Mutating a nanobody against a GNAT family acetyltransferase

Target, a GNAT family acetyltransferase from Bacillota: MIDITRLSSHYITRFLDESDVDKILEVCQQNTLFYEYTEARPTSEQIQDDMKLTPLGIDLSAKHFFGFFADQDLVAVMDLIDGYPKPEIAYIGFFMVNQAYQGKQIGTTIIDEVVAYLRTIGKTVVRLAIDKGNPQSTHFWKKNGFEIISEADVNGWTKLVAERLLASR

Starting nanobody, numbered sequentially along the chain: QVQLVESGGGLVQPGGSLRLSCAASGSLFSDYTVGWYRQAPGEQRESVASMSPAGITKYADSVKGRFTISRDNAKNTVALQMNSLKPEDTAVYYCHAVWWAGLRGYDYWGQGTQVTVSS

Folding the sequences together gives this model.
């Protein structure tokens, strides 16, 4: 079981709900580059749907849609799914750092601590999808130890599947 | 794009057996939830059998004990072994797969293969 309070030593973590949609929307709308490479749009309706959507056959209790906070500031948003596509894998469905907090290694710090915690609970892989052609996302995830293992075209968009192996035997 | 191609349908007598096969294109097949649906004329399409990426199977009550779903991730195939066939099993059978990327799931369907059980 993932305990989100153990994912960061630098930020307060808490689950996000409908009352947070405006804060989340503001973070998403400032990141115009991300939305140039994906079919998704930063709307209140999409964010509300994203909070509830899970892979087929995965219970909602395995989904963790939460924020990293500095005081009242939403520093980053993460969707983290326990055990998809297999029990030993943690899946990052979404990760976005507030533009006001760019340029200070904040994204890397968050990912390093998330990965360290996931290793302690027995995860051996972290997996995610990158929108092909987005140089910011590709650079960030490769810098953070993720390797592209495959790609797939969906609805005219290309997704790159990337993984970071956690050094547990 | 994932493409699914079914084979193995045909005409069979009640009590007989058929094995349906579905060949999938594309990488990451092992991450899909795969399955079989069927549709008789004038009926809604119904789930027959499914298998999650972790290997968990589900069957419709009407086929439980008679049908077996299997998959071969190395060959990118999913199969449905259908035994003790009955006239009510007559339908077009569709291969189905669901792949999840980011915050979205994507469904893929084959064109279907006809199964007819007739005395």
């Amino acid at each position: 079981m993932i305990d989100i309070t153990r994912l960061s030593s630098h930020y307060i973590t808490r689950f996000l709900d409908e009352s947070d949609v405006d804060k989340i929307l503001e973070v998403c709308q400032q990141n115009t580059l991300f939305y140039e490479y994906t079919e998704a749009r930063p709307t209140s309706e999409q964010i509300q749907d994203d909070m509830k959507l899970t892979p087929l056959g995965i219970d909602l209790s395995a989904k963790h849609f939460f924020g990293f906070f500095a005081d009242q500031d939403l520093v980053a948003v993460m969707d983290l799914i326990d055990g998809y596509p297999k029990p030993e894998i943690a899946y990052i469905g979404f990760f976005m750092v507030n533009q006001a907090y760019q340029g200070k290694q904040i994204g890397t710090t968050i990912i390093d601590e998330v990965v360290a915690y996931l290793r302690t609970i027995g995860k051996t892989v972290v997996r995610l999808a990158i929108d092909k052609g987005n140089p910011q996302s590709t650079h960030f995830w490769k810098k953070n130890g993720f390797e592209i293992i495959s790609e797939a075209d969906v609805n005219g968009w290309t997704k790159l599947v990337a993984e970071r192996l956690l050094a547990s035997r | 794009q994932v493409q699914l191609v079914e084979s193995g349908g045909g005409l069979v007598q009640p009590g007989g057996s058929l094995r349906l096969s579905c060949a999938a294109s594309g990488s990451l097949f092992s991450d899909y939830t795969v399955g079989w649906y069927r549709q008789a004329p004038g009926e809604q399409r119904e789930s027959v059998a499914s298998m999650s990426p972790a290997g968990i199977t589900k069957y419709a009550d009407s086929v439980k004990g008679r049908f077996t779903i299997s998959r071969d991730n190395a060959k990118n195939t999913v199969a449905l072994q259908m035994n003790s066939l009955k006239p009510e099993d007559t339908a077009v059978y569709y291969c189905h797969a669901v792949w999840w990327a980011g915050l979205r799931g994507y469904d893929y369907w084959g064109q279907g293969t006809q199964v007819t059980v007739s005395s």

All structures and binding effects here were computed, and only experiments could confirm them.

1. Ser27Tyr with Ala101Met sharply lowered predicted affinity. In the starting nanobody, CDR1 Ser27 hydrogen-bonded to target Ser150 and the Glu151 backbone, while CDR3 Ala101 grazed target Tyr91, Ala129 and Lys159. The variant could not be placed reliably on the target, so crowding by either larger side chain was only a possible cause. The starting design remained the parent.

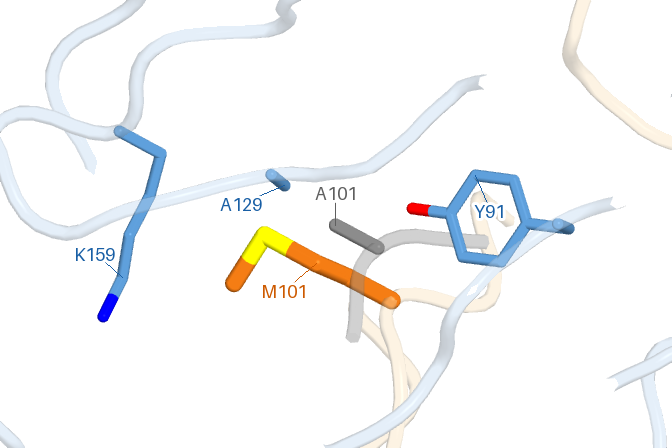
Ala101Met beside target Tyr91, Ala129 and Lys159, with the old side chain in gray, the new one in orange and target residues in blue. Each close-up shows one of several predicted models, with close polar atoms joined by dashes; the text counts only contacts that most of the models share.

2. Leu28Asn with Trp99Phe was expected to enhance affinity, and this variant became the parent. Binder Phe99 kept the tryptophan's packing against target Ala152, Val154, Lys159 and Val161, suggesting that a smaller ring sufficed for this largely nonpolar patch. Binder residue 28 stopped touching target Ser150. Elsewhere, binder Ala54 and Ala101 gained packing on target Lys86 and Lys159, respectively, while a hydrogen bond to target Tyr84 and a salt bridge to target Glu39 disappeared. Neither mutation could be credited alone.

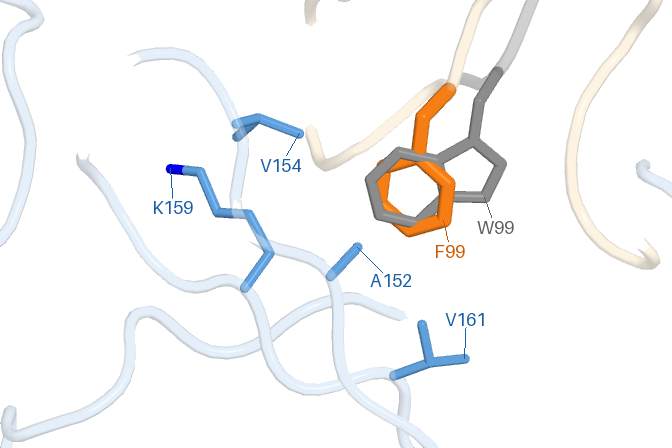
Trp99Phe with target Ala152, Val154, Lys159 and Val161.

3. With Leu103Val and Arg104Pro, predicted affinity fell steeply. Binder Leu103 had rested against target Asp50, Asp79, Gly93 and Phe94, and binder Arg104 had formed a salt bridge with target Asp50 and touched target Leu53. No dependable binding mode emerged. Shorter reach, lost charge or proline's backbone restriction could each have contributed.

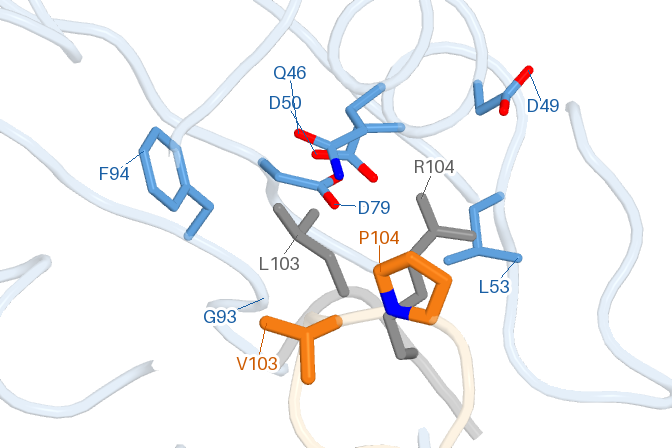
Leu103Val and Arg104Pro near target Asp50, Leu53, Asp79, Gly93 and Phe94.

4. Ala101Gly was predicted to be helpful and was carried forward. Removing the methyl group gave up packing on target Lys159 and left only glancing contact with target Tyr91 and Ala129. However, binder Asp31 now reached target Val161, and binder Ala54 reached target Pro85. A smaller, more flexible residue may have let the loops settle better.

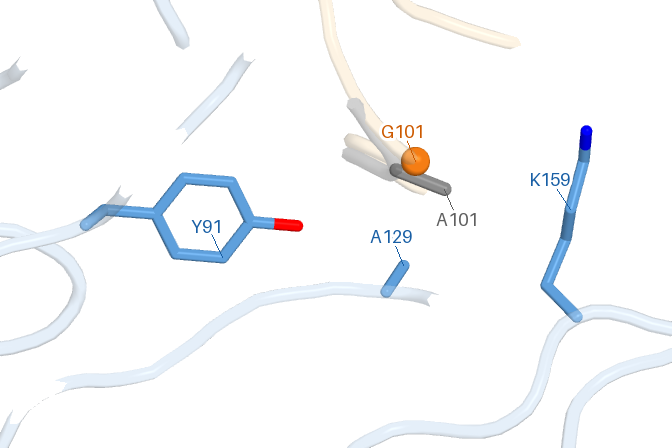
Ala101Gly next to target Tyr91, Ala129 and Lys159.

5. Gly102Ala gave a much lower predicted affinity than the parent. The glycine had only brushed target Tyr91 and Gly93, and alanine brushed just the latter. Binder Arg104 lost target Gln46 and its salt bridge to target Asp50, although binder Tyr106 gained a hydrogen bond and packing with target Glu39. Such a cost for one methyl group suggested that the loop needed glycine's backbone freedom.

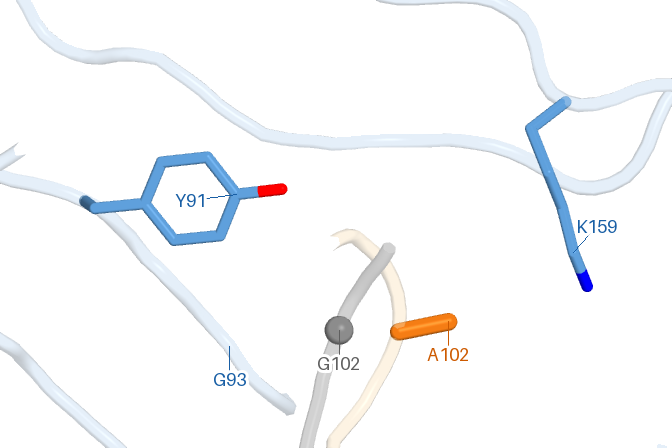
Gly102Ala with target Tyr91, Gly93 and Lys159.

6. Gly102Pro plus Arg104Val was predicted to be very harmful, and no convincing complex formed in the model. Proline would restrict the formerly flexible backbone, and valine could not reproduce the arginine's salt bridge with target Asp50. Their separate effects remained unresolved.

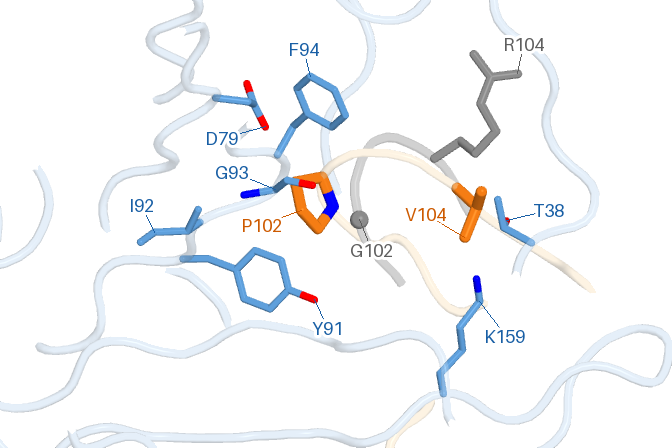
Gly102Pro and Arg104Val overlaid on the parent's pose, near target Thr38, Asp79, Tyr91, Gly93 and Phe94.

7. Ala54Met and Gly102Asp together were expected to reduce affinity greatly. Binder Met54 touched target Pro85 and Lys86, just as alanine had. Binder Asp102, though, put a negative charge near target Asp131, making repulsion a plausible contributor. The nanobody also shifted, separating its Leu103 from target Gly93 and its Arg104 from target Gln46.

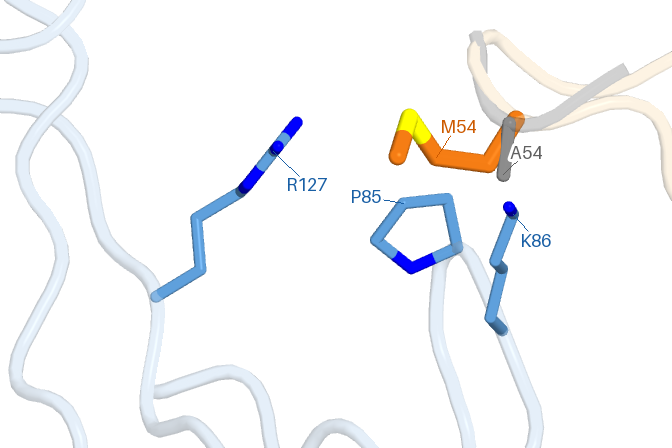
Ala54Met beside target Pro85, Lys86 and Arg127.

8. Leu103Thr lowered predicted affinity. Threonine retained contact with target Asp50 and Phe94 but no longer reached target Asp79 or Gly93, and neighboring binder Arg104 lost its salt bridge. Together with the earlier valine-containing variant, this suggested that leucine's longer nonpolar side chain filled the site better than a short, beta-branched one.

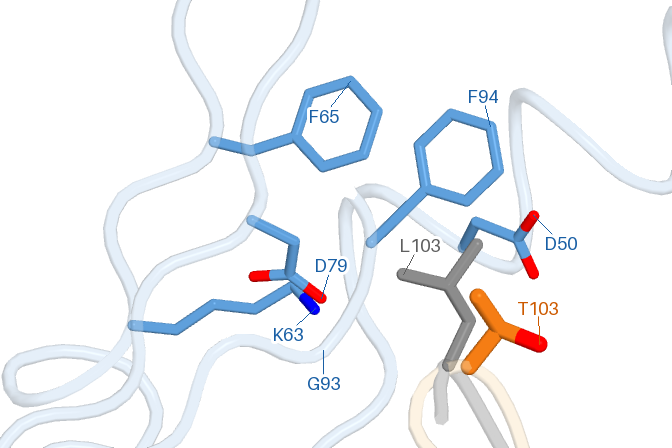
Leu103Thr among target Asp50, Lys63, Phe65, Asp79, Gly93 and Phe94.

9. For Tyr32Asn with Tyr106Asn, predicted affinity was far lower. In the parent, binder Tyr32 hydrogen-bonded to the backbone of target Asp153, and binder Tyr106 lay against target Val154 and Lys159. Asparagine has neither tyrosine's reach nor its broad ring, which may have mattered at either site, but the variant's placement was too uncertain to tell.

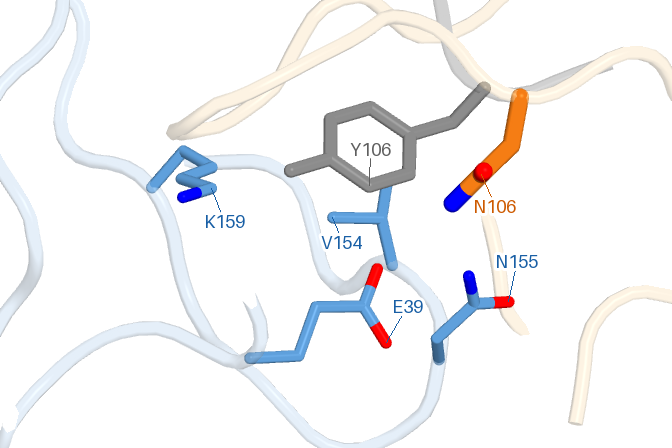
Tyr106Asn superimposed on the parent's pose, with target Glu39, Val154, Asn155 and Lys159.

10. Pro53Thr was predicted to be harmful. This CDR2 proline had nestled against target Tyr84 and Pro85, whereas threonine only skimmed the latter. Adjacent binder Ala54 also lost its packing on target Pro85. The proline ring probably supplied both a nonpolar surface and a useful loop shape.

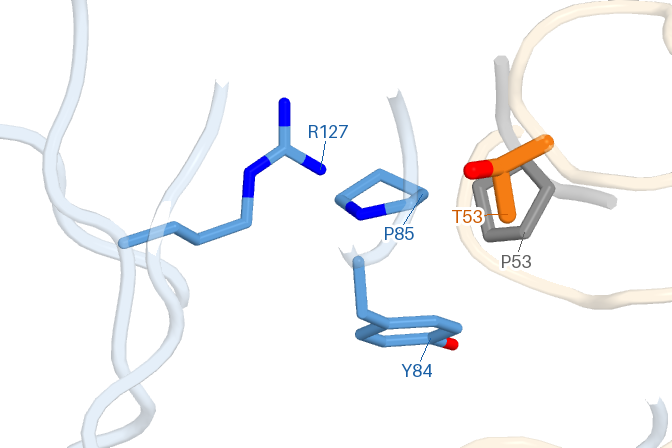
Pro53Thr near target Tyr84, Pro85 and Arg127.

11. With Trp100Tyr, predicted affinity fell. The binder's tryptophan had contacted target Leu53, Thr54, Pro55, Ile81, Tyr84 and Tyr91. Tyrosine kept most of this, including the backbone hydrogen bond to target Tyr91, and added a hydrogen bond to target Asp79, but lost target Ile81. Binder Leu103 also left target Asp50, Asp79 and Gly93 while gaining target Phe34. The new interactions apparently did not repay the lost packing.

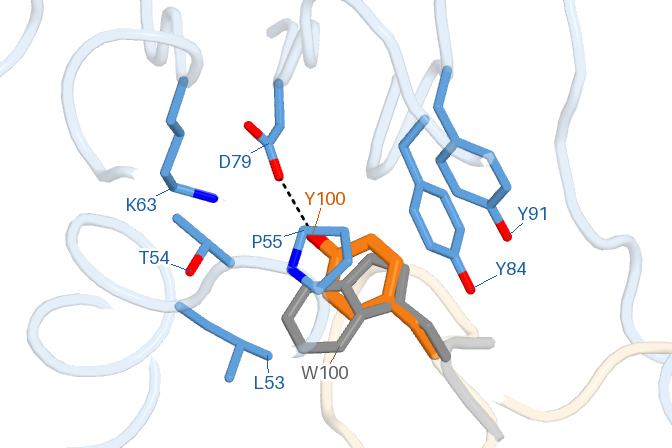
Trp100Tyr among target Leu53, Thr54, Pro55, Asp79, Tyr84 and Tyr91.

12. Ser52Asn with Asp107His raised predicted affinity, making this variant the new parent. Binder Ser52 had scarcely met target Pro85, while the longer asparagine hydrogen-bonded to its backbone. Binder residue 107 had no lasting target contact before or after. Binder Ile56 gained packing on target Lys86, and binder Thr33 and Val98 let go of target Leu56. The new hydrogen bond was the most visible explanation, but an indirect effect of removing the aspartate's charge was also possible.

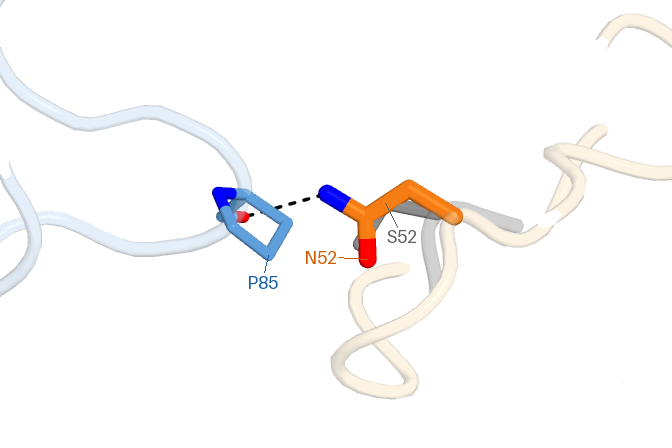
Ser52Asn beside target Pro85.

13. Trp100Tyr, repeated on the new parent, was again expected to reduce affinity. This time tyrosine lost both target Leu53 and Ile81 and made no hydrogen bond to target Asp79. A backbone hydrogen bond from binder Gly102 to target Tyr91 gave way to one between binder Leu103 and target Gly93. Losing target Ile81 in both backgrounds suggested that this pocket needed the larger indole ring.

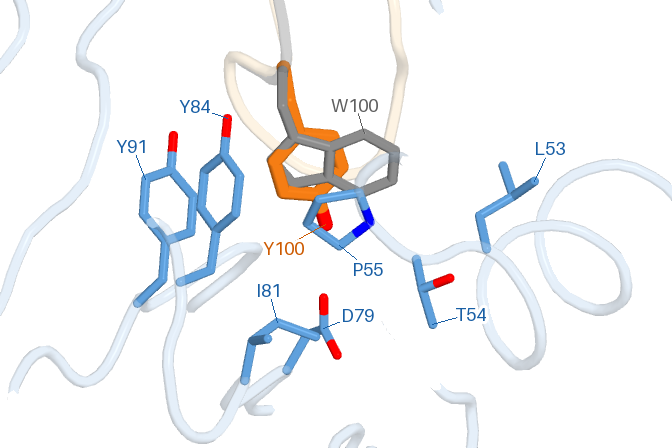
Trp100Tyr with target Leu53, Pro55, Asp79, Ile81, Tyr84 and Tyr91.

14. Tyr32Ile combined with Phe99Leu was predicted to be severely harmful, leaving no trustworthy pose. Isoleucine lacked the hydroxyl available for hydrogen bonding to the target Asp153 backbone, and leucine offered no flat ring to cover target Ala152, Val154, Lys159 and Val161. Either loss, or both, could have been responsible.

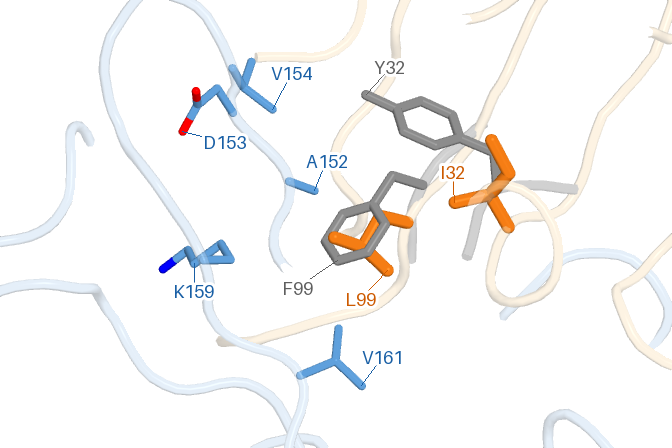
Tyr32Ile and Phe99Leu near target Ala152, Asp153, Val154, Lys159 and Val161.

15. With Asn52Tyr and Gly102Tyr, predicted affinity was lower. Binder Tyr52 traded the hydrogen bond to target Pro85 for bonds to the backbone of target Leu56 and Gly57, and added packing nearby. Binder Tyr102 lay against target Phe34, Gly93 and Asp131 and hydrogen-bonded to target Thr38 and Asp131, while binder Gly101 took over the bond to target Tyr91. These richer contacts did not explain the decline, but they argued against simple lack of room at binder position 102.

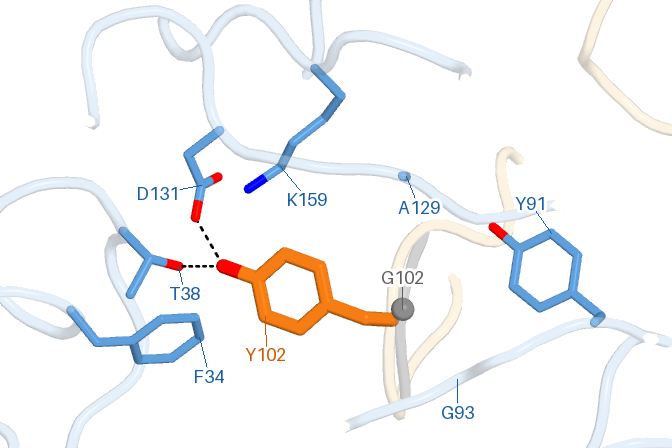
Gly102Tyr among target Phe34, Thr38, Tyr91, Gly93 and Asp131.

16. Ser27Pro with Tyr106Gly caused a large fall in predicted affinity. Binder Ser27 had touched target Asp153 and hydrogen-bonded to its backbone, and binder Tyr106 had covered target Val154 and Lys159. Proline cannot donate a hydrogen bond and glycine has no side chain to pack, so both holds may have weakened, though the modelled complex was too uncertain to show this. The parent was retained.

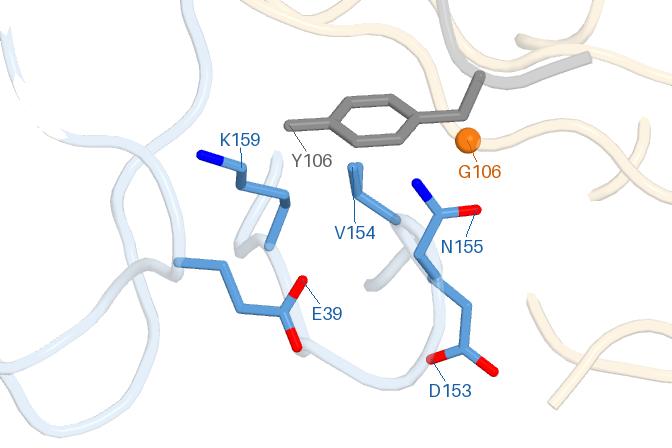
Tyr106Gly with target Glu39, Asp153, Val154, Asn155 and Lys159.

The best design overall was variant 12, carrying Leu28Asn, Ser52Asn, Trp99Phe, Ala101Gly and Asp107His. Its predicted affinity was much higher than the starting nanobody's, and its interface was modelled with confidence.

Final sequence: QVQLVESGGGLVQPGGSLRLSCAASGSNFSDYTVGWYRQAPGEQRESVASMNPAGITKYADSVKGRFTISRDNAKNTVALQMNSLKPEDTAVYYCHAVFWGGLRGYHYWGQGTQVTVSS

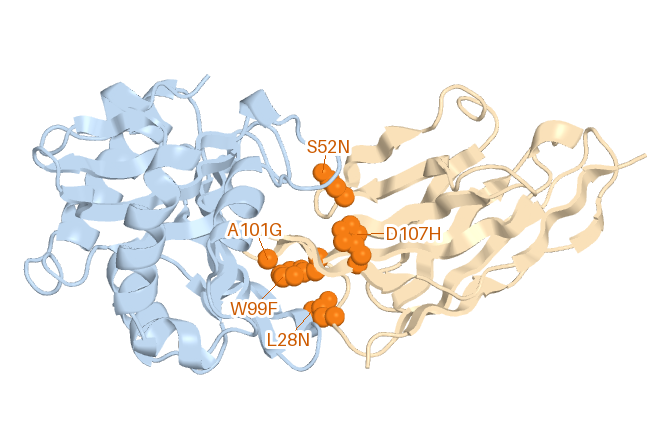
The final complex, with the target in pale blue, the binder in pale orange and side chains that differ from the start as orange spheres.

The predictions favored an interface carried mainly by the binder's CDR3. That meant tryptophan at 100 for the pocket around target Ile81, Tyr84 and Tyr91, and leucine at 103 reaching target Asp79, Gly93 and Phe94. Between them, glycines at 101 and 102 were preferred, probably for their flexibility. In CDR2, proline at 53 suited the target's Pro85 loop. Each of these preferences was supported by a single mutation.

With less certainty, because the evidence came from paired mutations, the predictions favored aromatic binder residues Phe99 and Tyr106 over target Val154 and Lys159, and a positively charged binder Arg104 facing target Asp50. They also favored hydrogen-bonding groups along the target's backbone, with binder Ser27 and Tyr32 at target Asp153 and binder Asn52 at target Pro85.

The changes to avoid, by these predictions, were shrinking binder Trp100 or Leu103, stripping the aromatic rings from binder positions 32, 99 and 106, and replacing binder Gly102, including with an acidic residue near target Asp131. Extra contacts alone did not guarantee a higher predicted affinity.